# A nanobody against a DUF2835 domain-containing protein

The surface this nanobody covers, on a DUF2835 domain-containing protein from a Gammaproteobacteria bacterium, is made of strands and neighbouring loops that mix hydrophobic, polar and charged side chains. All structures and binding effects here are computed, not measured, and may be mistaken.

Target: MANKTYIFALDIDAEAYRRLYAGQVKDVLARATNGQNVRFPASALRCFVSHDGVQGVFEIEVSDDNRLLELRRKNHL

Starting nanobody: QVQLQESGGGLVQAGGSLRLSCAVSGITASSAFMYWYRQAPGKQRELVAIIFPRGSTYYADSAKGRFTISRDNTKNTVYLQMDNLKPEDTAVYYCNAWVDGRSYWGQGTQVTVSS

Predicted starting complex, target first:
């Protein structure tokens, strides 16, 4: 019944992100540090995009029924 | 077939150093996220360090300032330099690759730090 938190790394270059962003329904697949895969909408990365794409370590918080609650950057690269 | 083979573990006194190696075959290490994990007896496996495809690095708090992950693309090998080792660093250290949605693990190498 508690919220779940996952930490994962991303290294998406600008061209790869533009393809994800251009799709209407596109998910990002990432590998959490606990070994599980995490899937979430690419639109959630919009505020983290730079001219080099999206790179860094992120923390995602989801509800117990896997709704995205928050996505936070943990490091800047 | 993808294979990861760790080496370089052993017994070392507290304050000492070790360099672990992870030889990668079947994939190009620079195309993957490469991880070091460790697991002490009776504990959950924990992240130590990550090297990104583009070469950036990330360290767990327990490793910051003491451990360095690196990659030699000509040898297709990932390293973990461990300095100022403490008894609490005693664990089996695992290399892991994540690429194209798939995860590959090595068999692990034992590191034992005596006081």
């Amino acid at each position: 019944m508690a919220n779940k938190t996952y930490i994962f790394a991303l290294d998406i270059d600008a061209e790869a992100y533009r393809r994800l962003y251009a799709g209407q329904v596109k998910d990002v697949l990432a590998r959490a540090t606990n070994g599980q895969n995490v899937r979430f909408p690419a639109s959630a990365l919009r505020c983290f995009v730079s001219h080099d794409g999206v790179q860094g370590v992120f923390e995602i918080e989801v509800s117990d029924d896997n709704r995205l609650l928050e996505l936070r950057r943990k490091n800047h690269l | 077939q993808v294979q990861l083979q760790e080496s370089g573990g052993g017994l070392v006194q507290a304050g000492g150093s070790l360099r672990l190696s992870c030889a990668v075959s079947g994939i190009t290490a620079s195309s993957a996220f490469m991880y070091w994990y460790r697991q002490a007896p009776g504990k959950q496996r924990e992240l130590v360090a990550i090297i990104f495809p583009r070469g950036s690095t990330y360290y767990a708090d327990s490793a910051k300032g003491r451990f360095t992950i690196s990659r030699d693309n000509t040898k297709n090998t990932v390293y973990l330099q461990m300095d100022n080792l403490k008894p609490e660093d005693t664990a089996v250290y695992y290399c892991n690759a994540w690429v194209d949605g798939r995860s590959y693990w090595g068999q692990g190498t034992q590191v034992t730090v005596s006081s």

Residues are numbered sequentially along each chain, without an antibody numbering scheme. Each mutant is built on and compared with the template, the best design so far.

## Around the target's R31, Q55 and D11

Would replacing Y with N at binder position 35, in CDR1, weaken or strengthen predicted binding?

Result: weaken it, most likely. Y35 only grazes the target's R31, yet the mutant has no reliable pose, so direct contact hardly explains the loss.

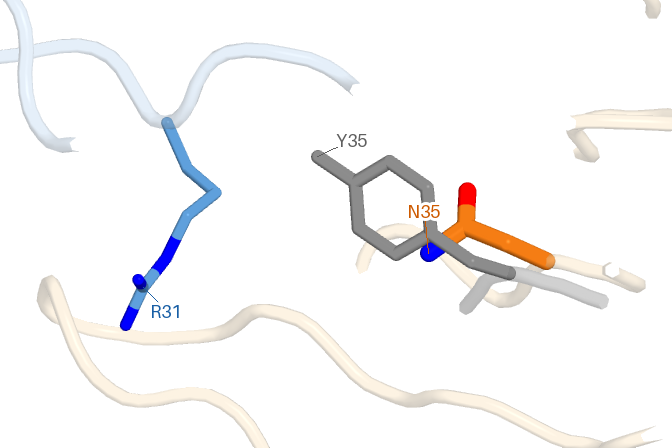
Y to N at position 35 near R31, with the old side chain gray, the new one orange and target residues blue. Dashes in these pictures mark polar contacts in a single prediction; the text follows the consensus of the predictions, so the two can differ.

Is Y to Q at position 35, with S to Y at position 56 in CDR2, better, worse or the same?

Result: worse, by prediction. S56 hydrogen-bonds to the target's Q55 and rests against its L77. The mutant cannot be placed confidently, and either replacement could be responsible.

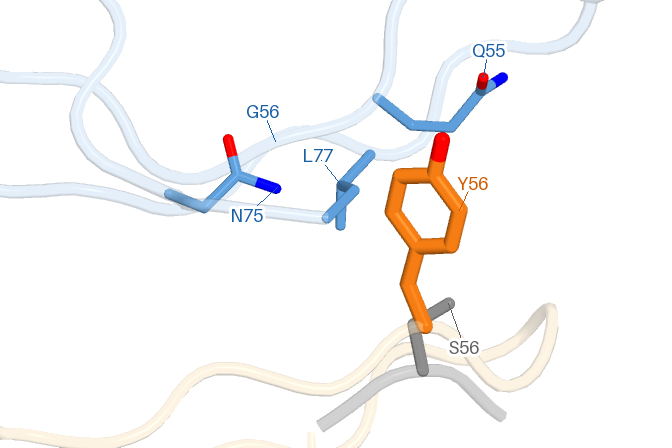
S to Y at position 56, with target Q55, G56, N75 and L77.

Might the mutant with Y to K at position 35 be expected to bind more poorly?

Result: yes, much poorer binding is expected. No dependable pose emerges. A positive charge near the target's R31 may add to the cost of losing the ring.

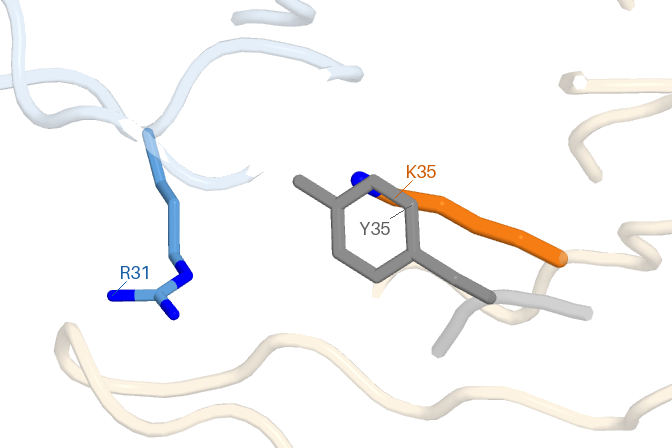
Y to K at position 35, beside target R31.

Is the interaction likely to be reinforced by R to K at position 54, in CDR2?

Result: no, it is likely to be badly undermined. R54 forms a salt bridge and a backbone hydrogen bond with the target's D11, packs against D11 and D13, and hydrogen-bonds to the backbone of D52. Lysine keeps the charge but leaves the pose uncertain, suggesting that arginine's branched tip, which can donate several hydrogen bonds, matters.

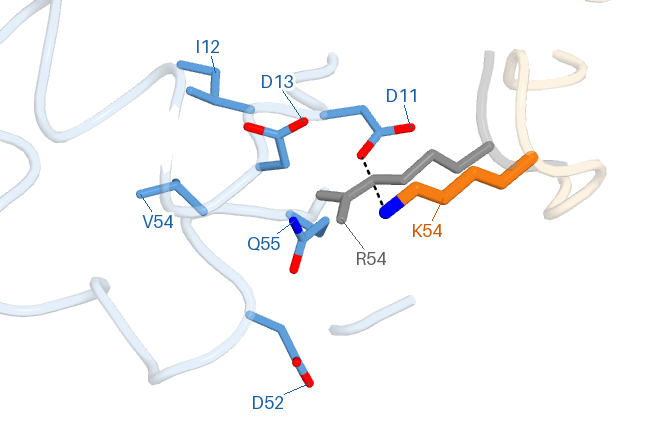
R to K at position 54, among target D11, D13 and D52.

## CDR3 and the neighbouring loops

True or false: S to R at position 31 in CDR1, with S to D at position 103 in CDR3, changes predicted binding very little.

Result: false; predicted binding improves, and this mutant becomes the template. Binder position 31 makes no lasting contact before or after. S103 only brushes the target's R31, whereas D103 forms a salt bridge with it, and the binder's Y35 now packs against it too. The charge pairing is a plausible cause, though the replacements arrive together.

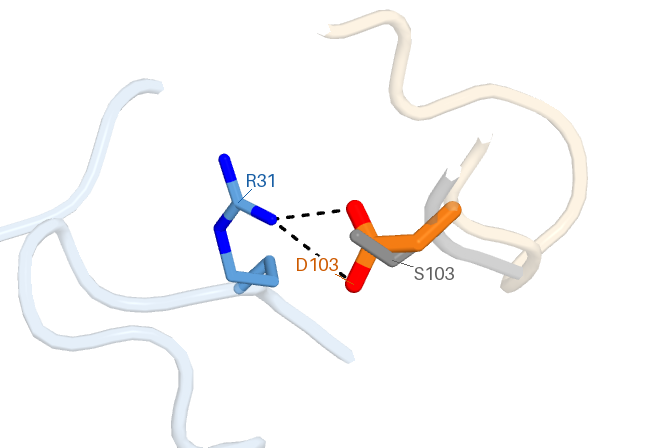
S to D at position 103, facing target R31.

Does S to Q at position 56 damage computed binding?

Result: it does not; predicted binding holds about level, and the template stays. Glutamine keeps the hydrogen bond to the target's Q55 and adds packing there. The binder's L47 and I50 also reach the target's L77, and its Y58 reaches G56, but extra contacts need not bring a gain.

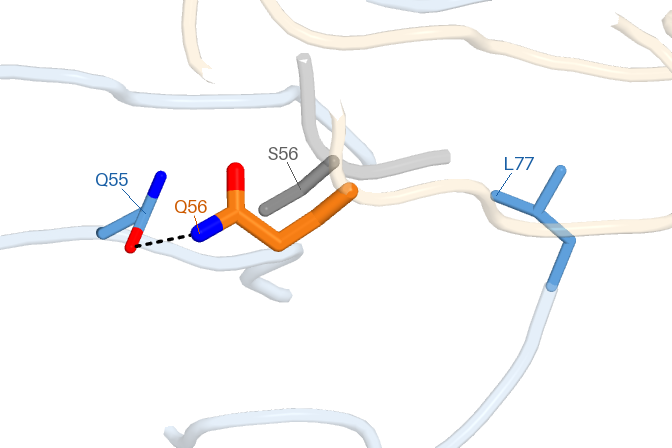
S to Q at position 56, with target Q55 and L77.

Would the mutant with F to Y at position 52 in CDR2, and R to K at position 54, be predicted to bind more weakly or more strongly?

Result: far more weakly, most likely. F52 lies across the target's A9 to D11, Q55 to V57, and L77, and the mutant has no trustworthy pose. Lysine at 54 was already costly alone, so we cannot judge the tyrosine.

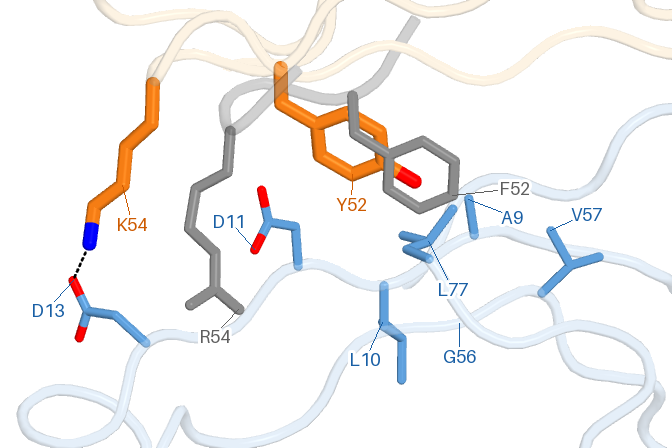
F to Y at position 52 and R to K at position 54, near target A9 to D11, D13, V57 and L77.

Is Y to M at position 35, with S to K at position 56, better, worse or the same?

Result: far worse, in the model. The replacements remove a ring that packs against the target's R31 and a serine that bonds to its Q55. Without a settled pose, we cannot divide the blame.

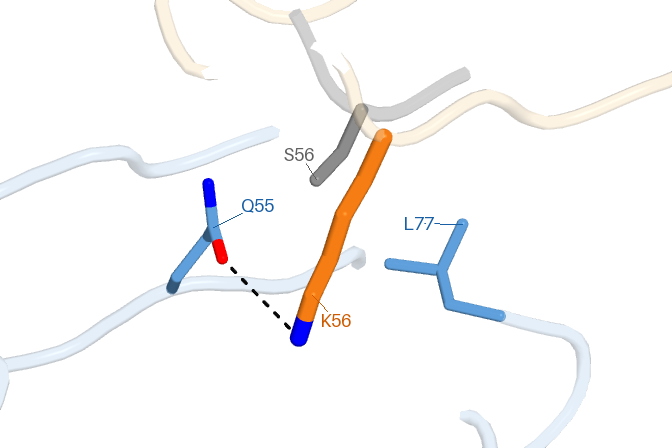
S to K at position 56, with target Q55 and L77.

Might the mutant with D to G at position 103 be expected to bind more poorly?

Result: yes, poorer binding is expected. Glycine cannot make the salt bridge to the target's R31. The binder's Y35 and Y37 also lose their hold on that arginine, and F52 loses touch with Q55. This single replacement supports a role for aspartate, perhaps in positioning R31 for other partners.

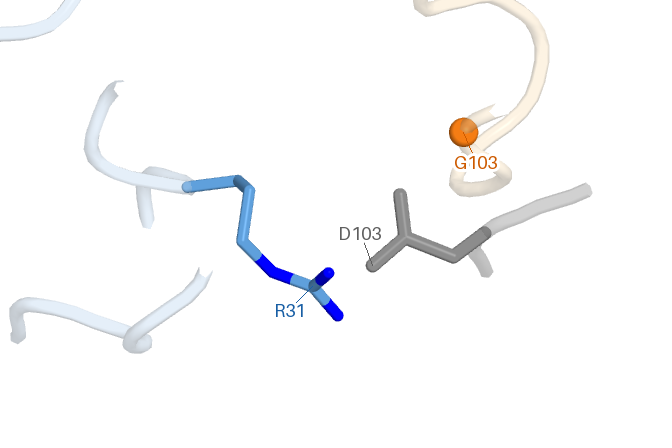
D to G at position 103, facing target R31.

Is the interaction likely to be reinforced by S to Q at position 56, together with N to D at position 96 and W to Y at position 98, both in CDR3?

Result: no, it is likely undermined. D96 turns a hydrogen bond with the target's R31 into a salt bridge. However, W98 covers the target's L29, A30 and R31, while the smaller tyrosine reaches only R31. Positions 56 and 52 lose contact with Q55, and Y37 loses its bond to R31. The added charge pair apparently cannot offset these losses.

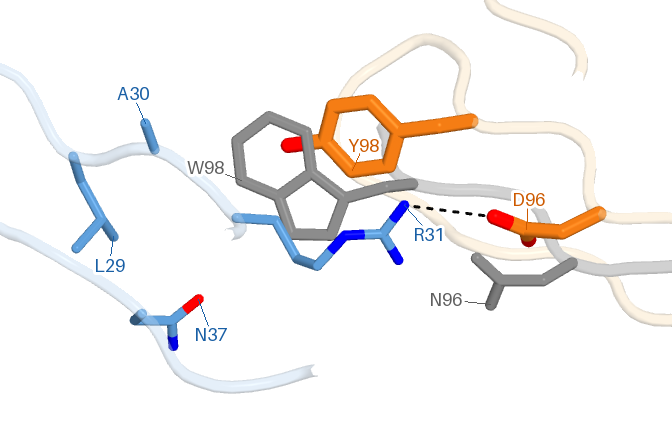
W to Y at position 98 and N to D at position 96, with target L29, A30, R31 and N37.

True or false: W to Y at position 98, with D to M at position 103, changes modelled binding very little.

Result: false; predicted binding deteriorates sharply. No convincing pose is found. Giving up both the broad tryptophan ring and the charge that pairs with the target's R31 may leave that strand poorly held.

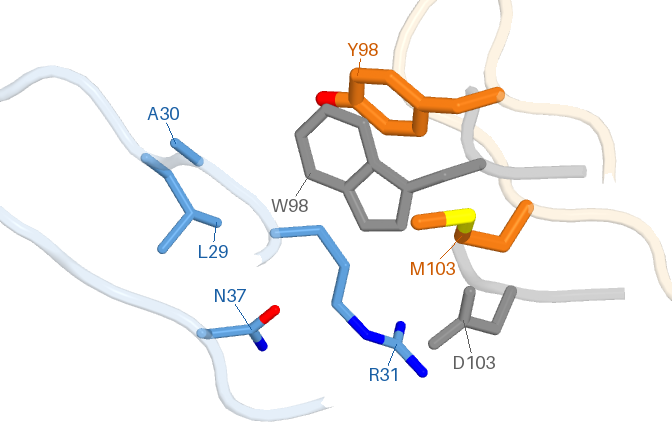
W to Y at position 98 and D to M at position 103, with target L29, A30, R31 and N37.

## The target's A9 to D13

Does R to F at position 54 damage computed binding?

Result: it does; predicted binding suffers greatly, and the pose is unresolved. Phenylalanine's side chain can neither pair with the target's D11 nor hydrogen-bond to the D52 backbone. Taken with lysine, this suggests that neither bulk nor charge alone is enough.

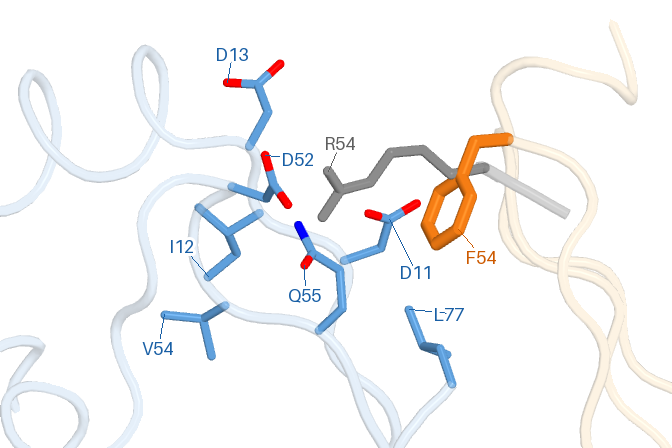
R to F at position 54, among target D11, D13 and D52.

Would F to Q at position 33 in CDR1, with F to P at position 52 and T to N at position 57 in CDR2, weaken or strengthen predicted binding?

Result: strengthen it greatly, most likely, and this is the new template. F33 packs along the target's A9 to D11, whereas Q33 hydrogen-bonds to the A9 backbone. P52 touches only D11, and N57 loses threonine's faint contact with L77. The pose shifts: the binder's L47 and I50 meet L77, and R54 gains D13 while losing its bond to D52. Removing a bulky ring may let the surfaces settle together, but no single replacement can take the credit.

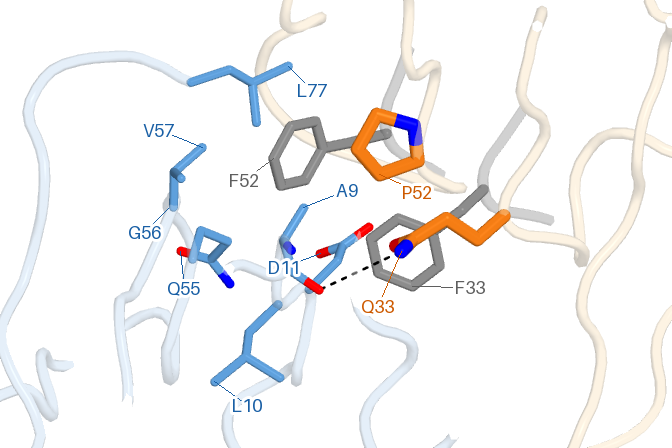
F to P at position 52 and F to Q at position 33, with target A9 to D11, Q55 to V57 and L77.

Is Q back to F at position 33 better, worse or the same?

Result: better, by prediction, and it is carried forward. The ring trades the backbone hydrogen bond for renewed packing along the target's A9, L10 and D11. The previous gain therefore probably came despite the glutamine.

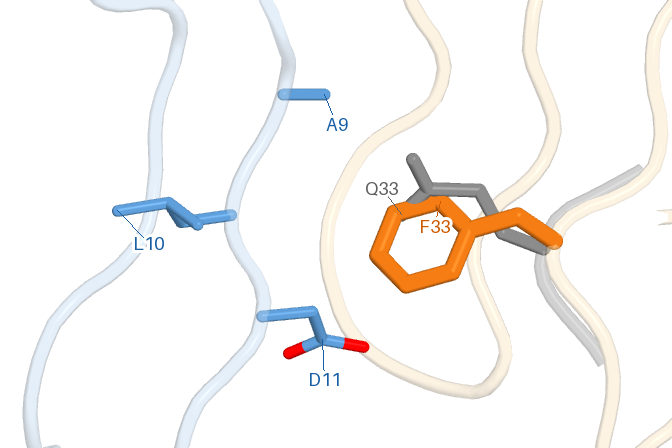
Q to F at position 33, against target A9, L10 and D11.

Might the mutant with P to A at position 52 be expected to bind more poorly?

Result: no, it is predicted to bind better, and it becomes the template. Both residues pack against the target's D11, so the contacts do not explain the gain. Alanine may ease the backbone next to the binder's P53.

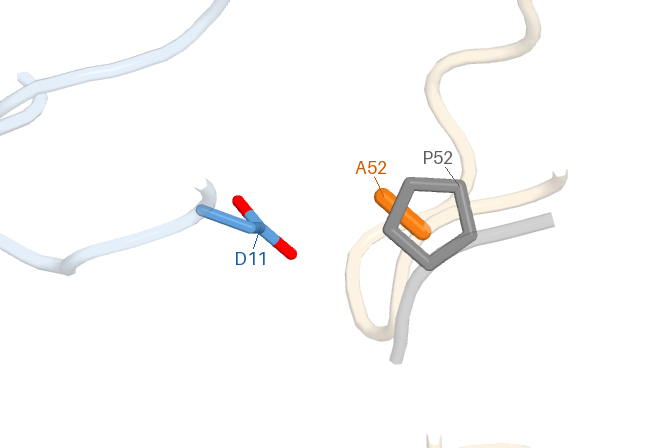
P to A at position 52, beside target D11.

## The target's L29 to R31, N37 and L77

Is the interaction likely to be reinforced by Y to D at position 35, I to M at position 50 in CDR2, and W to E at position 98?

Result: no, it is likely to be severely undermined. In the template, Y35 skims the target's R31, I50 packs against L77, and W98 covers L29 to R31 and hydrogen-bonds to N37. The mutant has no credible pose. Acids near an arginine sound attractive, but probably cannot replace the aromatic surface.

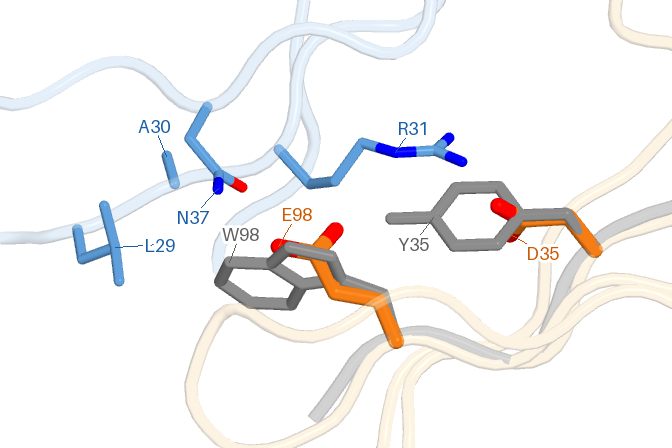
W to E at position 98 and Y to D at position 35, laid onto the template's pose near target L29, A30, R31 and N37.

## What this target wants

The best design carries S to R at position 31, F to A at 52, T to N at 57 and S to D at 103. It is predicted to bind far better than the starting nanobody.

Final nanobody: QVQLQESGGGLVQAGGSLRLSCAVSGITASRAFMYWYRQAPGKQRELVAIIAPRGSNYYADSAKGRFTISRDNTKNTVYLQMDNLKPEDTAVYYCNAWVDGRDYWGQGTQVTVSS

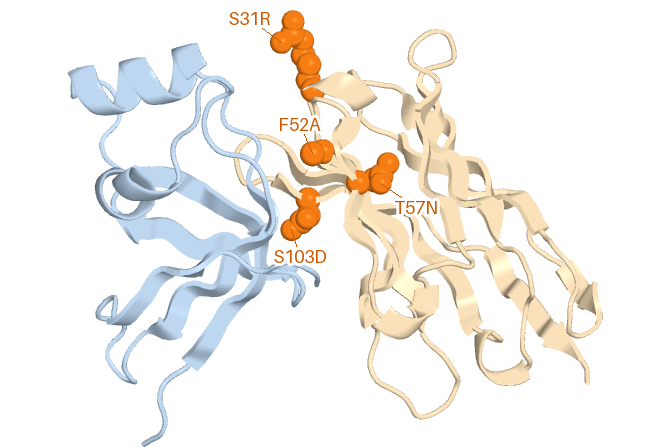
The final complex, with the target pale blue, the binder pale orange and side chains that differ from the start as orange spheres.

Around the target's D11, the predictions favor arginine at binder position 54 for its salt bridge and hydrogen bonds, phenylalanine at 33 along the strand, and a small alanine at 52. At the target's R31, they favor aspartate at 103, hydrogen bonds from N96 and Y37, and tryptophan at 98 spanning L29 to R31 and N37. The binder's L47, I50 and Y58 supply hydrophobic packing around the target's L77, though none is tested alone.

The predictions argue against lysine or phenylalanine at 54 and against giving up the charge at 103. Every mutant lacking Y35 or W98 also fares worse, although W98 changes only alongside other replacements, and Y35 appears to matter more than its light contact suggests.